# A nanobody against a DUF3013 domain-containing protein

A phenylalanine near the end of a helix stood out on this DUF3013 domain-containing protein, offering a greasy ring on a surface crowded with glutamates and aspartates. Around it lay a loop and a strand with accessible backbone groups. The binder was a 126-residue nanobody, numbered here sequentially along its chain. All structures were modelled, so every effect on binding is a prediction rather than a measurement.

Target sequence: MATYGFLDILEEELDKNFPFDFEISWDKRNHAVEVSFLLEAQNAAGVEMVDEDGEVSSDDILFEEAVLFYNPAKSTVNEEDYLTVIPYLPKKGFSREFLAYFALFLKDTAEVGLDVLMDFLEDPEAEEFVMEWNQEVFEEGKIGLEKGEFYPYPRY

Starting nanobody: EVQLVESGGGLVQAGDSLRLSCTASGRSLRNLAVAWFRQAPGKEREFVSVIQPLISSTDYADSVRGRFSISADSAKNTVYLQMNSLKPEDTAVYYCAVSRRLSRGGLIPEEEYSHWGQGTQVTVSS

In silico complex, binder last:
């Protein structure tokens, strides 16, 4: 059922095309939809970490990131909180083709990001890590995806 | 959106201890660099300590090394700064800040910290 507008389609396309754990959160007051996801990095090097209980561990490393869909007219957004932020028009929303593309792009971004994280963890000469979203490539791949049915921002 | 709230400041005497807390909402601190900075009246803000929970990394400014200890409690989404053997020169407003950039050496430029708390006052009398 599409009573949640593009949220329903976003969830469907992420379920289909995005192989990592994710959660969709709807911030009605800020007119924003957050997609958060969790990557599990193999801790083959035995790097010790503080776990959720504050205890030191060498188990697999969990890395969390988020993307925000926002209304430029209504939302308050600090872009640096997110891997990327994506504006929506409430009445138009998004096509299924766009949301499928987003899910596949996010998958590729997460896969590359996981590889870079693994390299950072395993190589003591790797100085820094930050997961990156390639906005230029994303914008280029959006061209021609305005086909078929569009799904609006959910009513509430 | 990340929100940071510092607490635990106060007025103490030289040699005393205080424990500062930085609690985040809106986002997990797990894969962030979380740092404490401080600013004394009339001085520039300076780095105090950083923790990077993902890689079990901590670092300290030379002026506090051996006296201050930084730790994290991921279940409470909170970072602590245990300040022991306090001196009058530790008097400052203490801020917590976060960055999505991780650095193995712990050196993250101040401009890379995207969110800052409102600060908590620490006053150490002689």
């Amino acid at each position: 059922m599409a009573t949640y507008g593009f949220l329903d389609i976003l969830e469907e396309e992420l379920d289909k095309n995005f192989p990592f754990d994710f959660e969709i959160s709807w911030d009605k007051r800020n007119h924003a939809v957050e997609v958060s996801f969790l990557l599990e990095a193999q801790n083959a090097a035995g790097v010790e970490m503080v776990d959720e209980d504050g205890e030191v561990s060498s188990d697999d490393i969990l890395f969390e990131e988020a993307v925000l869909f926002y209304n430029p007219a209504k939302s308050t957004v600090n872009e640096e909180d997110y891997l990327t932020v994506i504006p929506y028009l409430p009445k138009k929303g998004f096509s299924r083709e766009f949301l499928a593309y987003f899910a596949l792009f996010l998958k590729d971004t997460a896969e590359v990001g996981l590889d870079v994280l693994m390299d950072f963890l395993e190589d003591p000469e790797a100085e820094e890590f930050v997961m990156e979203w390639n906005q230029e490539v994303f914008e280029e791949g959006k061209i021609g995806l305005e086909k078929g049915e569009f799904y609006p921002y959910p009513r509430y | 959106e990340v929100q940071l709230v510092e607490s635990g400041g106060g007025l103490v005497q030289a040699g005393d201890s205080l424990r500062l807390s930085c609690t985040a909402s809106g986002r997990s601190l797990r894969n962030l660099a979380v740092a404490w900075f401080r600013q004394a009246p009339g001085k520039e803000r300076e780095f105090v300590s950083v923790i990077q929970p993902l890689i079990s990394s901590t670092d300290y400014a030379d002026s506090v090394r051996g006296r201050f200890s930084i730790s994290a409690d991921s279940a409470k989404n909170t970072v602590y700064l245990q300040m022991n053997s306090l001196k009058p020169e530790d008097t400052a407003v203490y801020y917590c800040a976060v960055s999505r950039r991780l650095s193995r050496g712990g050196l993250i430029p101040e401009e890379e910290y995207s969110h800052w708390g409102q600060g908590t006052q620490v006053t150490v009398s002689s």

In the starting model, the binder's CDR1 lay along the target strand from L62 to E65, while CDR2 touched the target's I61, F63 and that prominent phenylalanine, F120. CDR3 followed the target loop from E127 to M131 and also reached N78, E80 and D81. Each mutant was made from the best design so far, called the working design, and compared with it.

## CDR3 beside the helix and loop

As a variant of the starting design, the mutant with L to F at position 102 was predicted to be a weaker binder. The binder's L102 had made a backbone-to-backbone hydrogen bond with the target's F129, and with phenylalanine no reliable binding pose emerged. Such a bond does not use the side chain directly, but a larger, stiffer group may have made the loop harder to seat. L102 stayed.

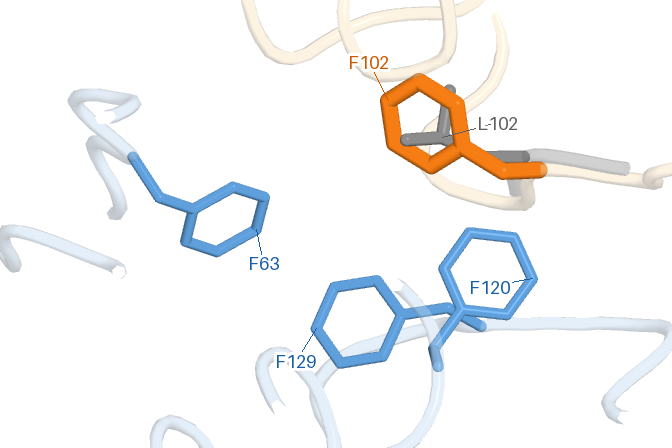
L to F at position 102 near the target's F63, F120 and F129, with the old side chain gray, the new one orange and target residues blue. The close-ups each come from a single predicted structure, whose polar contacts are dashed; the text goes by what most predictions agree on, which may be fewer bonds.

When the binder carried S to Y at position 28, N to S at position 31 and R to Y at position 104, its predicted affinity rose. In CDR1, S28 had only grazed the target's E64, whereas Y28 lay against L38 and E64 and formed a hydrogen bond to E64 through its own backbone. S31 preserved what asparagine had done, touching the target's F63 and E64 and bonding to the E64 backbone.

In CDR3, Y104 gave up the arginine's hydrogen bonds to the target backbone at D123 and A126 and gained one at L121. It still rested on F120 and P124, and kept the backbone links to F120 and E127. Elsewhere, the binder's R27 gained contact with the target's E64, S103 bonded to the backbone of E127, and E1 no longer sat near the like-charged D81. Tyrosine can both cover nonpolar surface and donate a hydrogen bond, which may have suited these sites, but no single change could be credited. This mutant became the working design.

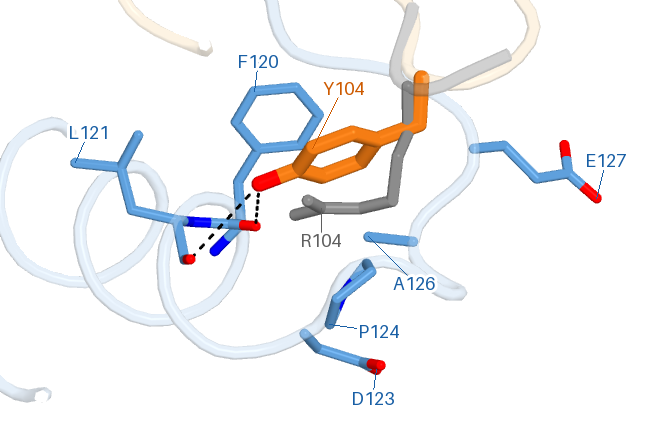
R to Y at position 104, with the target's F120, L121, D123, P124, A126 and E127.

In the presence of L to F at position 102, now on this new background, predicted binding appeared diminished. Like the leucine, F102 touched the target's F120 and paired with the backbone of F129. The ring added no contact, and the binder's nearby Y104 lost its hydrogen bond to the target's L121. On both backgrounds, then, leucine seemed the better fit, perhaps because the ring disturbed the lie of the loop.

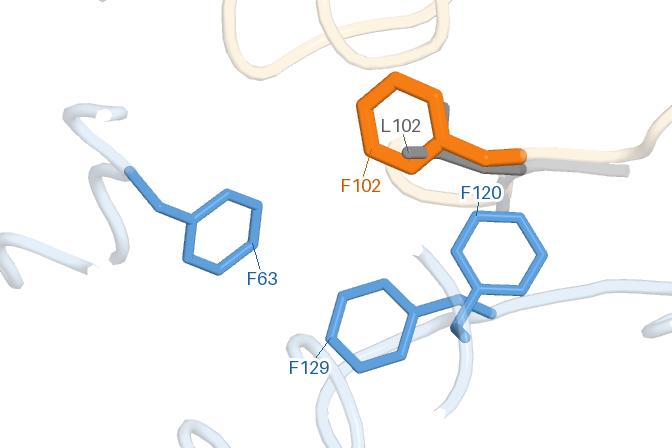
L to F at position 102, with the target's F63, F120 and F129.

## CDR3 and the acidic patch

Assessed next was R to D at position 100, and the mutant fell far short of the working design in predicted binding. The binder's R100 had formed a salt bridge with the target's E65, leaned on D81, Y82 and V130, and hydrogen-bonded to the backbone of M131. Aspartate is much shorter and brings negative charge to an already acidic region. The nanobody adopted a different pose, in which D100 merely brushed the target's E48.

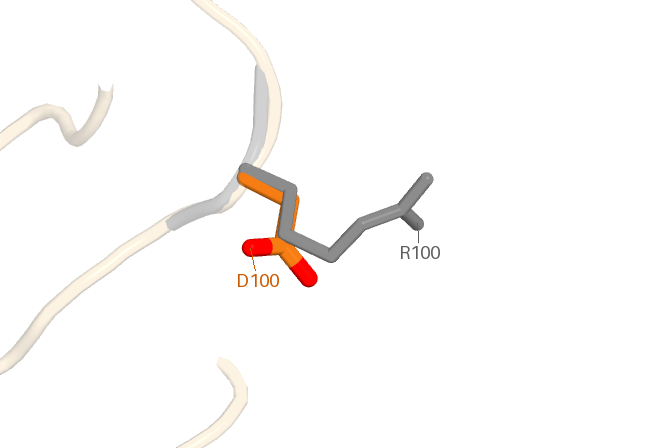
R to D at position 100, with the old binder laid onto the new pose and no target residue close enough to be drawn.

The variant combining S to Y at position 31, R to I at position 100 and Y to W at position 104 was predicted to be a much weaker binder. It yielded no dependable pose. Isoleucine could not replace the salt bridge to the target's E65, tryptophan lacked the tyrosine hydroxyl near F120 and L121, and tyrosine added bulk beside F63. Any of these could have contributed.

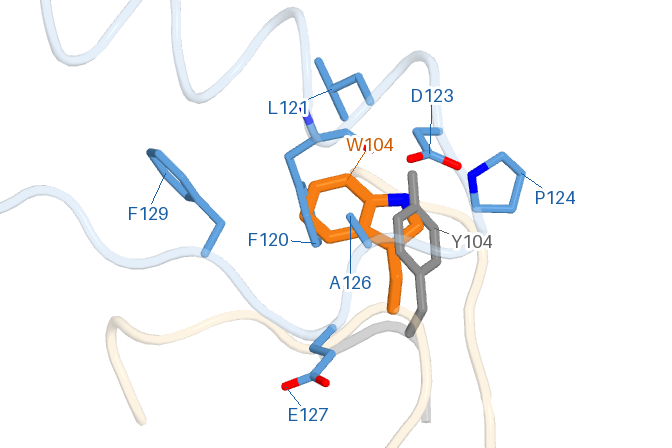
Y to W at position 104, laid onto the earlier design's pose, with target residues including F120, L121, P124 and E127.

With S to R at position 114, the binder's expected affinity fell sharply. S114 had touched the target's E80 and hydrogen-bonded to D81, while its backbone bonded to N78. Arginine might seem a natural partner for these acids, yet the mutant could not be placed with confidence. Its long side chain may have been unable to reproduce the serine's close-range geometry.

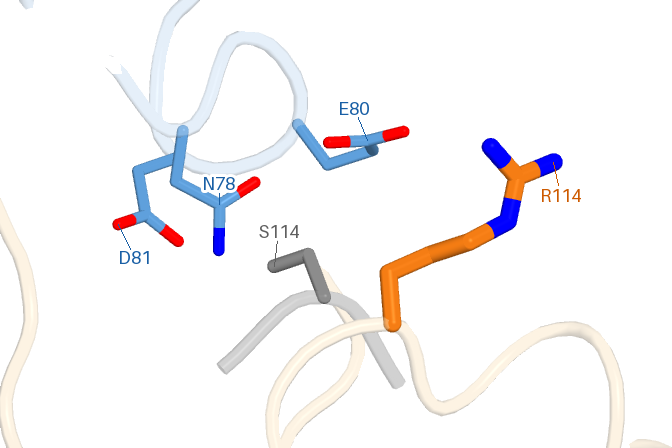
S to R at position 114, with the target's N78, E80 and D81.

## The target strand and its surroundings

In the presence of S to W at position 31, modelled binding appeared greatly diminished. The binder's small S31 had sat against the target's F63 and E64, close enough to bond to the strand's backbone. Tryptophan gave no convincing complex, which suggested too little room there for a large ring system.

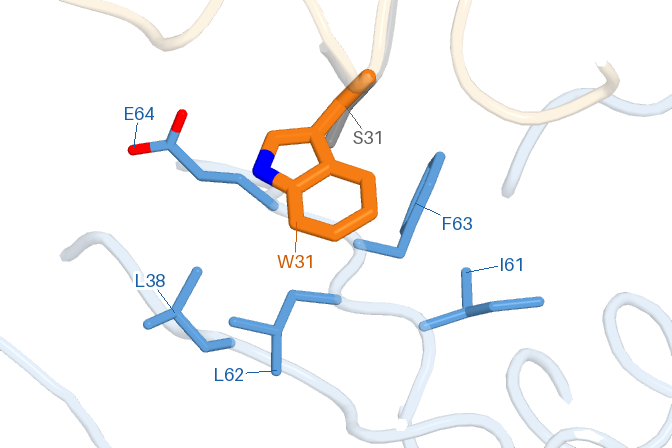
S to W at position 31, laid onto the earlier design's pose, with the target's L38 and I61 through E64.

A mutant with R to S at position 27, S to R at position 103 and Y to E at position 104 was assessed, and it was predicted to underperform the working design badly. No trustworthy pose was found. The binder's R27 had formed salt bridges with the target's E64 and E65, which serine could not do. Arginine replaced a small residue bonded to the backbone of E127, and glutamate put an acid where a ring had covered F120 and P124. These effects could not be separated.

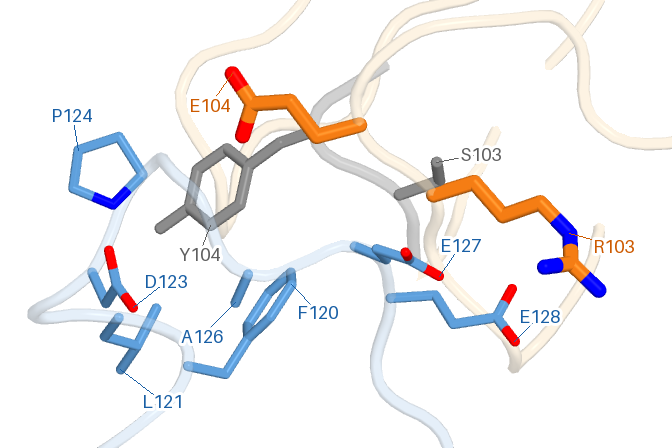
Y to E at position 104 and S to R at position 103, laid onto the earlier design's pose, with target residues including F120, P124, E127 and E128.

As a variant of the working design, the mutant with L to S at position 54, R to S at position 100 and S to P at position 103 was a far weaker binder in the prediction. Its placement on the target was unresolved. The serines removed a leucine that had rested on the target's I61 and F63 and the arginine that had paired with E65. Proline, which restricts the backbone and has no hydrogen to donate, may also have upset the bond to the target's E127.

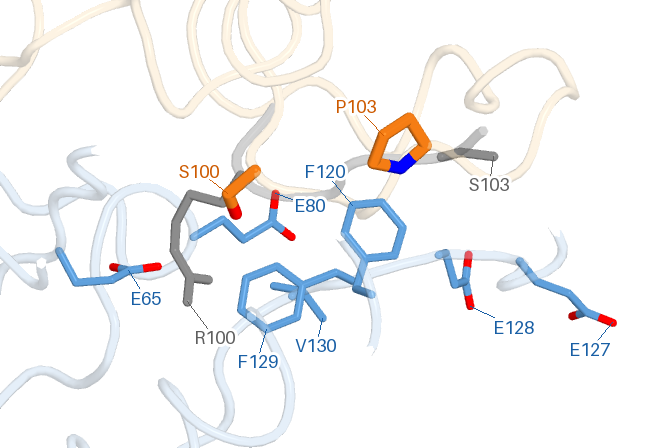
R to S at position 100 and S to P at position 103, laid onto the earlier design's pose, with target residues including E65, E127 and V130.

When the binder carried R to F at position 27 alone, its computed affinity dropped steeply. Besides pairing with the target's E64 and E65, R27 had donated a hydrogen bond to the backbone of D81. A phenyl ring offers neither charge nor a side-chain donor, and the mutant had no credible pose. The position appeared to need more than bulk.

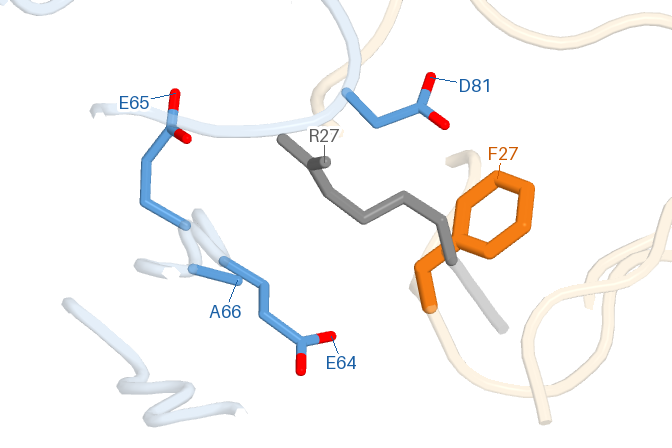
R to F at position 27, with the target's E64, E65, A66 and D81.

In the presence of I to W at position 55, Y to L at position 104 and H to K at position 115, predicted binding appeared much reduced. The binder's I55 and Y104 had both touched the target's F120, and H115 had hydrogen-bonded to D81. The mutant altered both F120 partners and swapped a compact ring for a flexible lysine. With no reliable pose, the responsible change remained unknown.

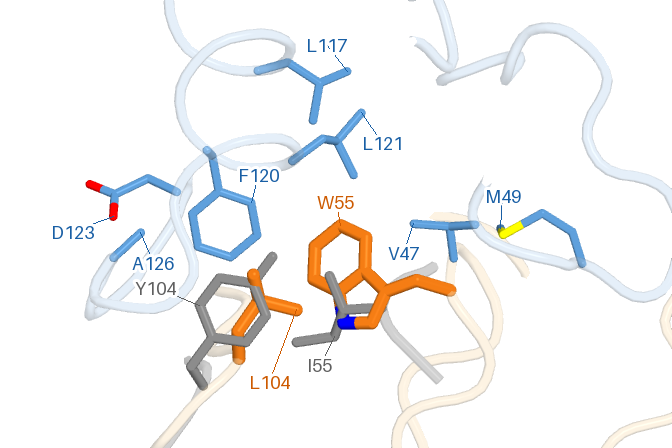
Y to L at position 104 and I to W at position 55, with target residues including M49, L117, F120 and L121.

Assessed together, Y to S at position 28, R to Y at position 30 and S to N at position 31 left the binder far behind the working design in predicted binding. The model did not settle on a pose. The mutant removed the tyrosine lying on the target's L38 and E64 and replaced the arginine touching L62. Because S28 and N31 had both been present in the starting design, neither was likely to be prohibitive in itself, but the effect of Y30 was not isolated.

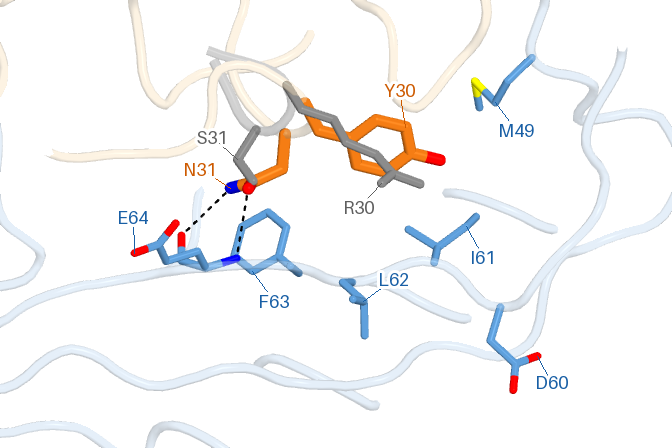
S to N at position 31 and R to Y at position 30, with target residues including I61, L62, F63 and E64.

## Around the target's D81 and E64

The variant with S to H at position 114 was predicted to be a stronger binder than the working design. H114 kept the serine's hydrogen bonds to the target's N78 and D81 and its contact with E80, and it also pressed against D81. Histidine is shorter than the arginine tried here and broader than serine, so it plausibly added surface while preserving the bonding geometry. This mutant became the working design.

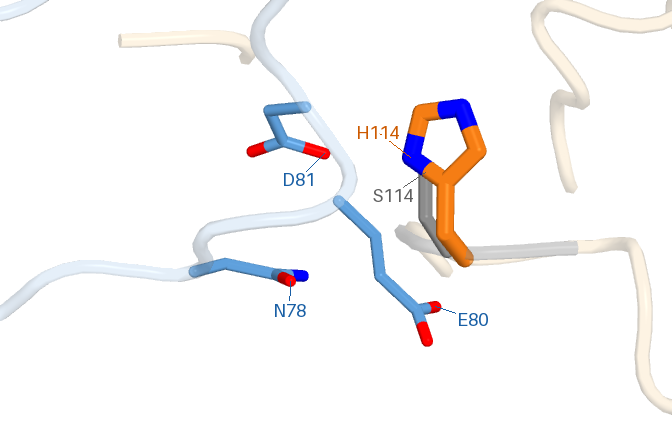
S to H at position 114, with the target's N78, E80 and D81.

With S to L at position 31, the binder's expected affinity fell a long way. S31 had been touching the target's F63 and bonding to the backbone of E64. Although leucine might have complemented F63, no confident pose resulted. Asparagine, of similar size, had fitted here in the starting design, so the loss of a polar group may have mattered along with shape.

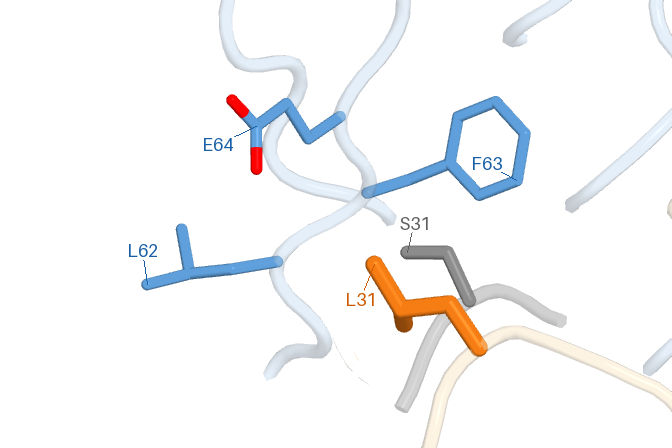
S to L at position 31, with the target's L62, F63 and E64.

In the presence of S to D at position 31, modelled binding appeared strongly diminished. D31 retained the contact with the target's F63 and the bond to the E64 backbone, but it placed a negative charge near E64. Contacts also disappeared between the binder's Y28, R100 and H115 and the target's L38, Y82 and D81, respectively. Repulsion may have loosened the interface well beyond the changed residue.

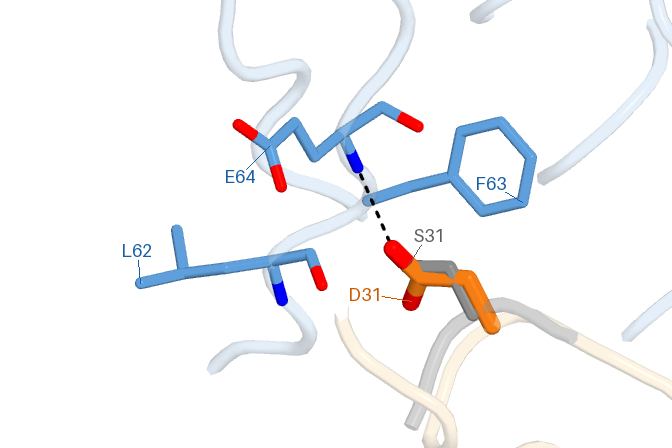
S to D at position 31, with the target's L62, F63 and E64.

On assessment, R to G at position 100 was predicted to perform far worse than the working design. Glycine removed the whole side chain that had linked the target's E65, D81, Y82, V130 and M131, and no secure pose remained. Since glycine adds no negative charge, the result suggested that losing the arginine was costly even without repulsion.

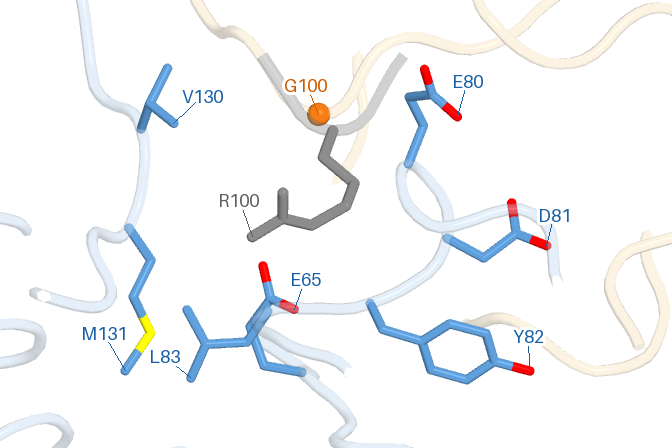
R to G at position 100, with target residues including E65, D81, Y82, V130 and M131.

## The interface as a whole

The best design carried S to Y at position 28, N to S at position 31, R to Y at position 104 and S to H at position 114. It was predicted to bind far better than the starting nanobody, although its modelled interface was only moderately confident.

Final nanobody: EVQLVESGGGLVQAGDSLRLSCTASGRYLRSLAVAWFRQAPGKEREFVSVIQPLISSTDYADSVRGRFSISADSAKNTVYLQMNSLKPEDTAVYYCAVSRRLSYGGLIPEEEYHHWGQGTQVTVSS

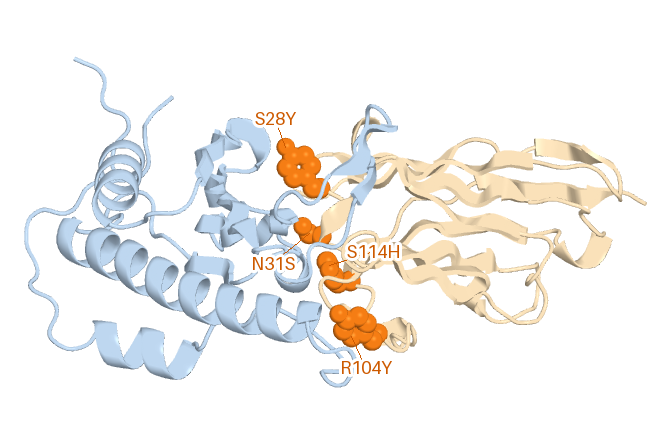
The whole final complex, with the target pale blue, the binder pale orange and the side chains that differ from the start as orange spheres.

The predictions favored arginine at binder positions 100 and 27, where a long, positive hydrogen-bond donor could reach the target's E64, E65 and D81 region. They favored a small, neutral, polar residue at position 31 against the strand, and histidine at position 114 beside E80 and D81. Near the target's F120, leucine was preferred to phenylalanine at position 102, whose backbone paired with F129. Tyrosines at positions 28 and 104 covered the target's L38 and its F120 and P124, respectively, though their support came only from combined changes.

The predictions disfavored acids at binder positions 31 and 100, large or greasy side chains at 31, and replacing the arginine at 27 or 100. Arginine at position 114 was also disfavored, so even on this acidic target, positive charge appeared useful only where the side chain fitted.